Student: The target is a ChrR-like cupin domain-containing protein from Pedobacter ginsenosidimutans: MKYQHIKPEDFIWMESEIGIQTARFSDFGVIMSVVRGKKGTTSKSHSHSEGSYIFIVSGKVKIDEFILEPGTAGACRPGAGHYQQTFLEDSEYIVCRSAKDSITLEEV

The starting nanobody, numbered sequentially along its chain, is: DVQLQESGGGSVQAGGSLTLSCTASGLDLRLSDVGWYRQAPGKERELIATITDPDYTWYKDSVQGRFIITRDNTGDNTKSTVTLQMNRLKPEDTAVYYCNTADQFRKRRTWGQGTRVTVSS

Structure prediction before any mutation:
Amino acid sequence: MKYQHIKPEDFIWMESEIGIQTARFSDFGVIMSVVRGKKGTTSKSHSHSEGSYIFIVSGKVKIDEFILEPGTAGACRPGAGHYQQTFLEDSEYIVCRSAKDSITLEEV
Amino acid sequence: DVQLQESGGGSVQAGGSLTLSCTASGLDLRLSDVGWYRQAPGKERELIATITDPDYTWYKDSVQGRFIITRDNTGDNTKSTVTLQMNRLKPEDTAVYYCNTADQFRKRRTWGQGTRVTVSS
């Protein structure tokens, strides 16, 4: 098994909304997204999310009525409704979820 | 190796519509973040729309409300397609349009060859 790494200055970012950038890693049936948001940005999550975990790396993110600081872990259960997020500071967080099985994709 | 190919470009009068398609070999576009870029003559390539997990979309202000990016997320791996529907086209939308995805560990974006869109006034 070969270990690999990439430093943040080498991440490839895609703007997923004005003021929000995402670097996506999806090679192994696990999706990890690193999300950066600029202070003052507000966005709404979409309802299609499978279950996911979130971890706040830096800054301060408001999700609905909850204020999340670095070190906070959260979860969105499958079937959870929309939530609103606001970056109270320039912030970074990680989102992890399973990808669909590649075998399942080939069968369909 | 990953290869992307755009199609659906052409010439149209202002106010018209075109649909662009992005297809891939060597990767599954249903699992990728995909961006549409365009490059007008004499200008730099600019990002105009993205689709991310699973159907979250973003649009540059100049195309918001006129362009619609979608992804076929069905389980048919032979039809993995990302589409850009372009409505109410303007002469300033004239450009070569590219789709793009990223390969983090190879530190590069994969680009298609582009499809030309010309909008006459």

Tutor: All structures here are computer models, and every effect on binding is predicted from them rather than measured.

Student: The first trial combines D53->R, P54->L and N100->K. In the binder's CDR2, D53 forms salt bridges with target R24 and R97, and P54 rests on target H46. N100, in CDR3, grazes target M14. How is binding affected?

Tutor: It is predicted to suffer, and no reliable pose emerges. Placing arginine beside two target arginines may cause repulsion, though any of the mutations could contribute.

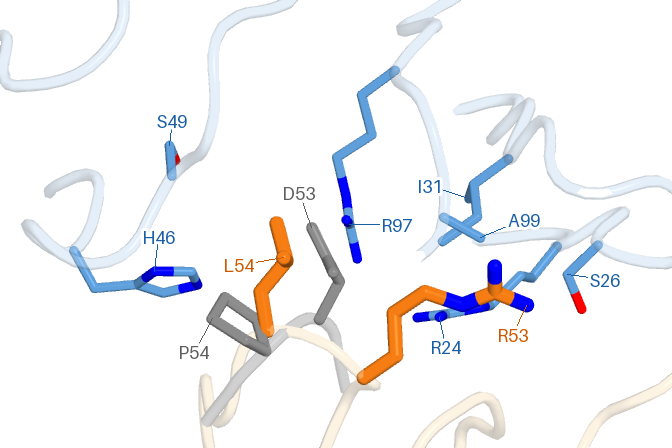
D53->R and P54->L overlaid on the earlier pose near target R24, H46 and R97, with old side chains gray, new ones orange and target residues blue. Here and below, any dashes link polar atoms that lie close in one sampled model; a bond that most other predictions lack is treated as absent in the text.

Student: D33, in CDR1, touches target M14 and forms a salt bridge with target R24. Is D33->N better, worse or the same?

Tutor: Far better, the model predicts, so it becomes the incumbent. N33 still touches both residues and trades the salt bridge for a hydrogen bond to target T22. A neutral group may be easier to bury beside methionine.

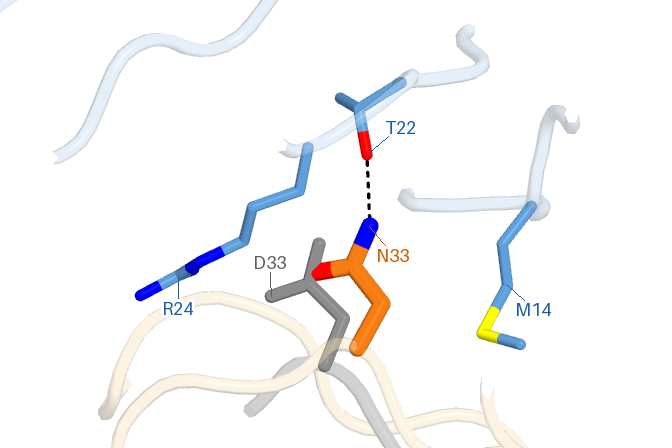
D33->N with target M14, T22 and R24.

Student: In CDR3, Q104 touches target I12 and F25 and hydrogen-bonds to I12's backbone. R109 touches I12 and bonds to target W13's backbone. With Q104->N and R109->L, which way would binding move?

Tutor: Downward, by prediction. N104 adds bonds to target R24's backbone, but L109 finds no stable contact, and binder L31 loses its bond to target S26. The losses may outweigh the gains.

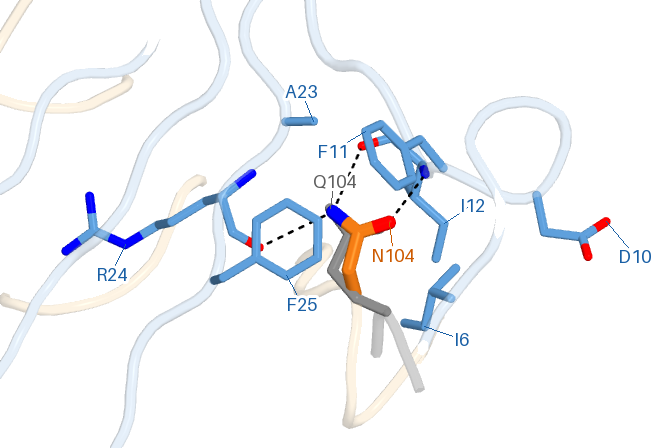
Q104->N with target F11, I12, R24 and F25.

Student: Binder R30, in CDR1, bonds to target S102's backbone. In CDR2, T52 bonds to target S16 and D55 touches target H46. Assuming R30->Y, T52->S and D55->E, is binding predicted to drop?

Tutor: No, it stays about level, and the incumbent stands. All three replacements only brush those partners, suggesting the original contacts contribute little.

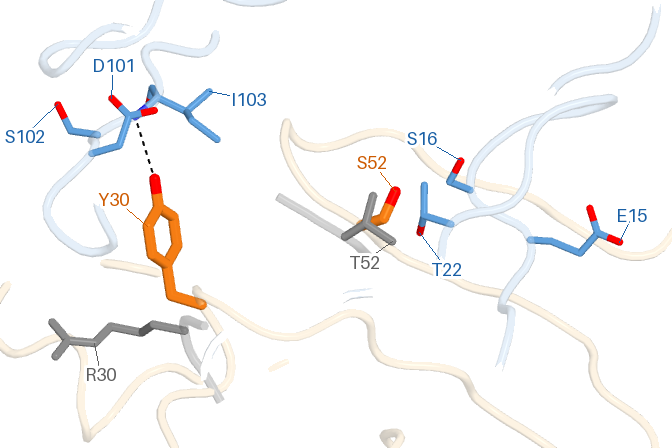
T52->S and R30->Y near target S16 and S102.

Student: Take Q104->N alone, shortening the side chain against target I12 and F25. Would you keep it or drop it?

Tutor: Drop it; predicted binding suffers greatly. N104 again bonds to the backbones of target I12 and R24, but binder L31 loses target S26 and A99, and binder K107 loses target I6. The shorter reach may disturb neighboring contacts in this setting.

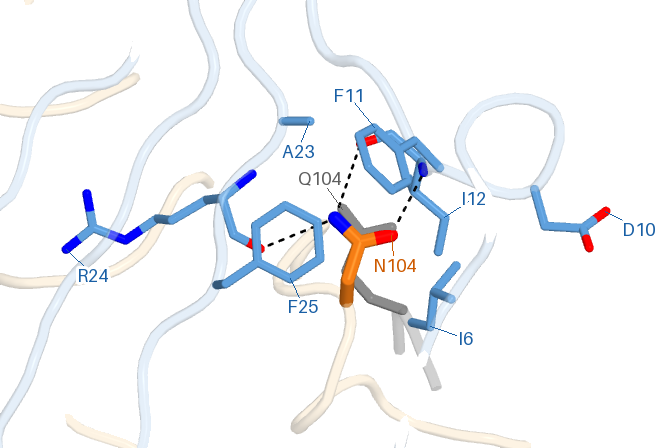
Q104->N with target I12, R24 and F25.

Student: W58, in CDR2, lies against target E15, E17 and I18. In CDR3, N100 grazes target M14, and F105 nestles among target Q4, H5, I6 and F25. What do W58->H, N100->L and F105->L do?

Tutor: Predicted binding suffers badly, with no dependable pose. Shrinking two aromatic side chains together may remove too much contact surface, but the blame cannot be assigned.

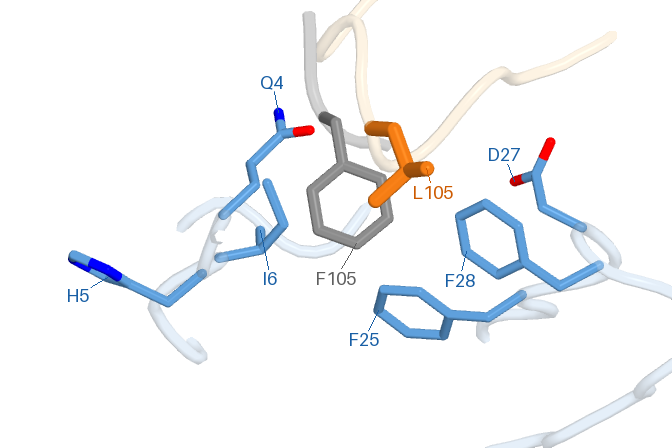
F105->L with target Q4, H5, I6 and F25.

Student: How does F105->N alone, in that same patch around target I6 and F25, compare with the incumbent?

Tutor: It is predicted to be far worse, and the model cannot place the binder with certainty. A small polar amide probably cannot replace the ring's hydrophobic contact.

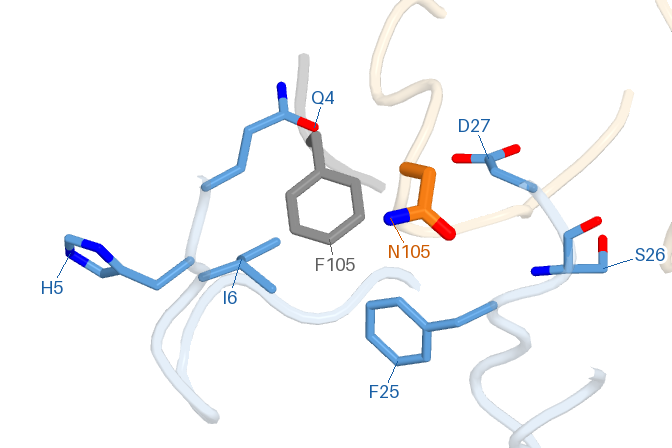
F105->N overlaid on the earlier pose near target Q4, I6 and F25.

Student: In CDR1, R30 contacts target S102, while L31 touches target A99 and S102 and bonds through its backbone to target R24 and S26. Binder D53 pairs with target R24 and R97. Where would R30->L, L31->G and D53->Y take binding?

Tutor: Steeply downward, the prediction says, with no trustworthy pose. Glycine could loosen CDR1, or tyrosine could crowd the arginines; this trial cannot distinguish the causes.

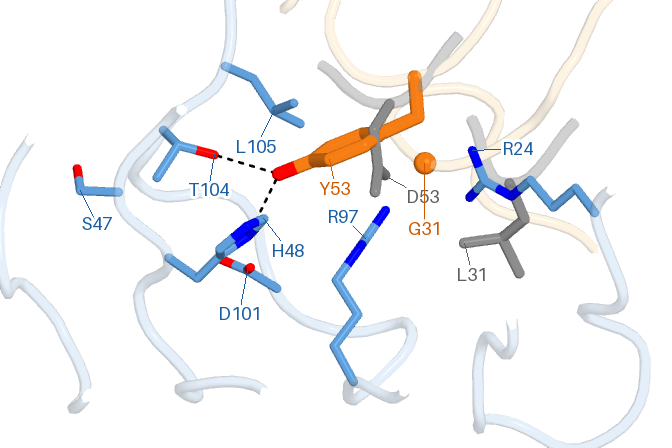
D53->Y and L31->G near target R24 and R97.

Student: Suppose F105->Y adds a hydroxyl to the ring touching target Q4, H5, I6 and F25. Is binding predicted to drop?

Tutor: Yes. Y105 keeps Q4 and F25 but exchanges H5 and I6 for target D27 and F28. The hydroxyl may not fit where phenylalanine sits.

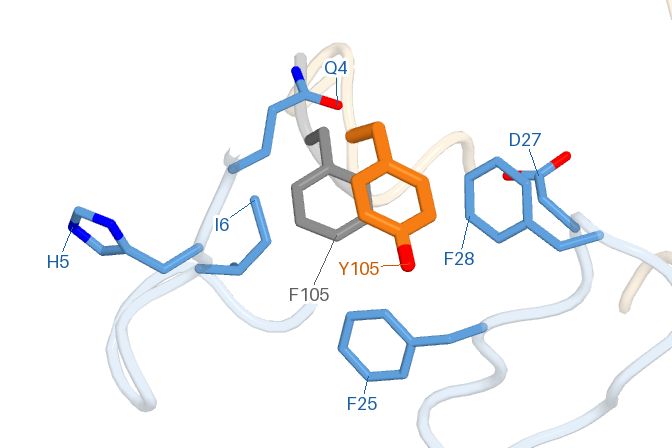
F105->Y with target Q4, I6, F25, D27 and F28.

Student: Binder N33 contacts target M14, T22 and R24. T57, in CDR2, skims target S16 and E17, and K107, in CDR3, touches target I6 and pairs with target D10. Keep or drop N33->D, T57->A and K107->T?

Tutor: Drop them; predicted binding falls and the pose shifts. D33 regains its salt bridge but loses M14 and T22, while A57 and T107 make no lasting contact. That fits a preference for a neutral residue 33, though losing the lysine may matter too.

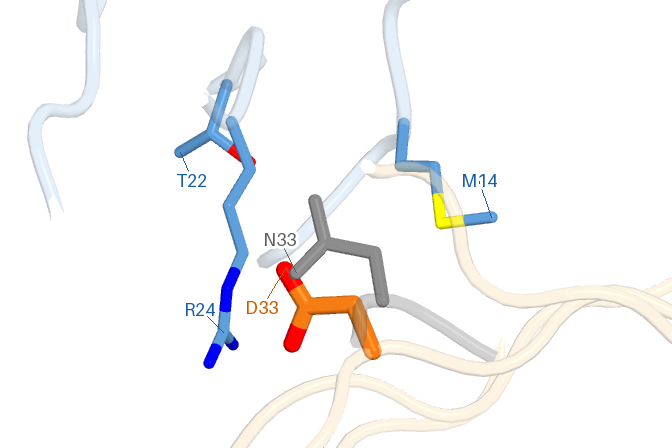
N33->D with target M14, T22 and R24.

Student: Binder D53 pairs with target R24 and R97, Q104 contacts target I12 and F25, and F105 touches target Q4, H5, I6 and F25. What is the effect of D53->G, Q104->N and F105->L?

Tutor: Predicted binding improves, and this becomes the incumbent. G53 gives up both salt bridges, N104 adds a bond to R24's backbone, and L105 bonds through its backbone to Q4 and touches target D27 and F28. Binder N33 now bonds to R24, and binder R106 pairs with D27. Since Q104->N alone does harm, the changes probably depend on one another, perhaps by letting CDR3 settle differently.

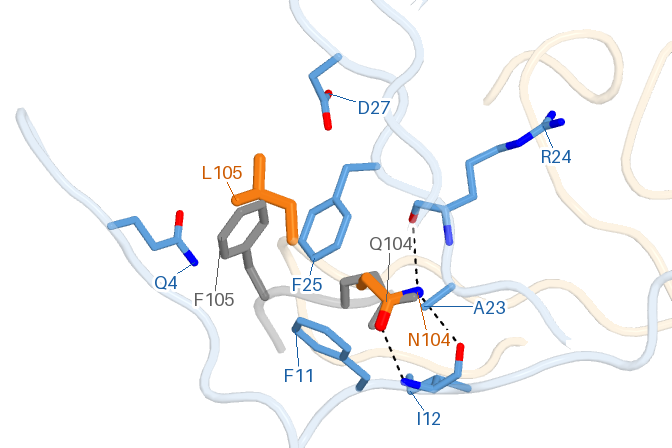
Q104->N and F105->L with target Q4, I12, R24, F25 and D27.

Student: Binder N33 now touches target M14 and bonds to target T22 and R24, while binder R109 touches target I12. Is N33->V with R109->L better, worse or the same?

Tutor: Better in the prediction, so both carry forward. V33 sits against all three partners without hydrogen bonds, and L109 keeps I12. Binder T50 moves from target M14 and E15 to S16. Nonpolar side chains plausibly suit the methionine and isoleucine, though neither mutation earns the credit alone.

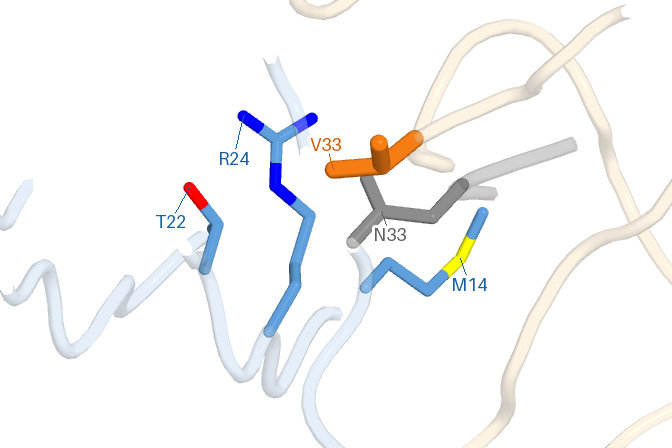
N33->V with target M14, T22 and R24.

Student: T101, in CDR3, only grazes target M14. Which way would T101->R move binding?

Tutor: Downward, most likely. R101 makes no consistent contact in the model, and binder L31's backbone bond switches from target R24 to S26. The long side chain may nudge the loops without adding anything itself.

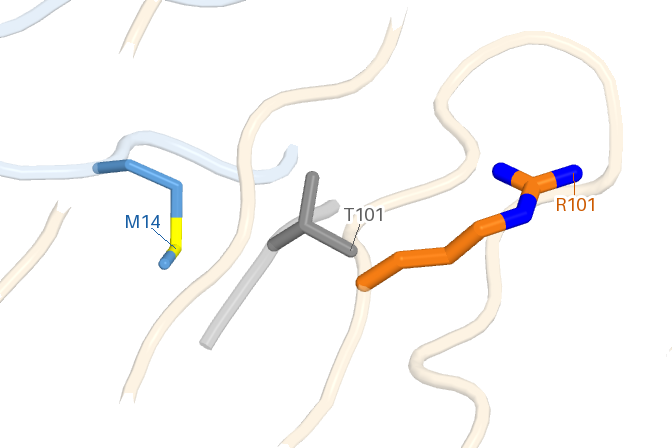
T101->R with target M14.

Student: Binder D55 brushes target H46, and N104 bonds to the backbones of target I12 and R24 beside F25. With D55->F and N104->R, is binding predicted to drop?

Tutor: Yes, sharply, and no credible pose remains. Arginine is probably too long for the amide's niche, although the phenylalanine could also be responsible.

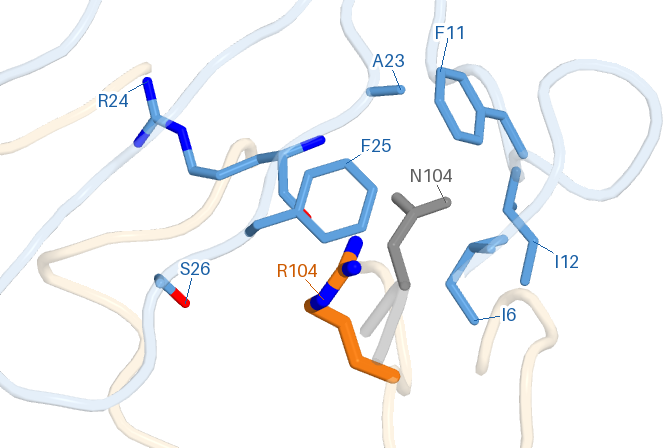
N104->R overlaid on the earlier pose near target I12, R24 and F25.

Student: Binder R30 now leans on target I103. Would you keep R30->P?

Tutor: Drop it; predicted binding suffers. P30 has no stable target contact, and binder P54 loses target S102. The earlier variant with tyrosine here holds level, so proline's backbone restriction may matter more than the missing arginine.

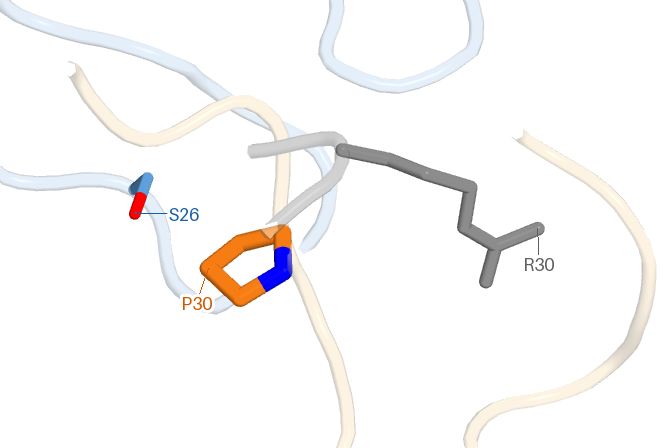
R30->P near target S26, with the old binder overlaid on the new pose.

Student: Binder T52 bonds through its backbone to target R24, and N100 grazes target M14. What do T52->D and N100->F do?

Tutor: Predicted binding suffers greatly. D52 gains salt bridges with target R24 and R97, and F100 presses on M14, while binder A102 loses M14. The contacts alone don't explain so large a fall.

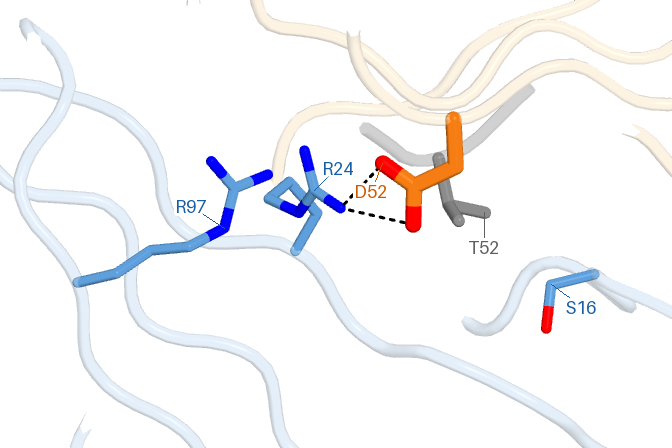
T52->D with target S16, R24 and R97.

Student: Which design is best overall?

Tutor: The incumbent carrying D33->V, D53->G, Q104->N, F105->L and R109->L, predicted to bind far better than the start: DVQLQESGGGSVQAGGSLTLSCTASGLDLRLSVVGWYRQAPGKERELIATITGPDYTWYKDSVQGRFIITRDNTGDNTKSTVTLQMNRLKPEDTAVYYCNTADNLRKRLTWGQGTRVTVSS

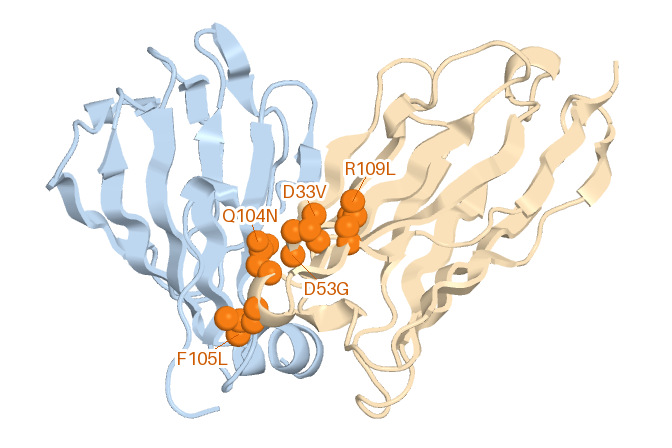
The final complex, with the target pale blue, the binder pale orange and side chains that differ from the start as orange spheres.

Student: So what does this target want from a binder?

Tutor: The predictions favor a compact, neutral residue at binder position 33, against target M14, T22 and R24. In CDR3, they favor an amide at 104 bonding to the target backbone and a hydrophobic residue at 105 beside target F25, with asparagine and leucine succeeding together alongside G53. Binder A102 and L109 cover target I12, and R106 pairs with target D27. Binder L31 and W58 hold target A99 and I18, though neither is tested alone.

The predictions argue against asparagine or tyrosine at 105, proline at 30 and arginine at 101. Less certainly, they disfavor bulk at 53 and 104 and replacing N100, all tried only in combinations. They also give little reason to chase target R24 and R97 with acidic residues: the best design forms a salt bridge with neither.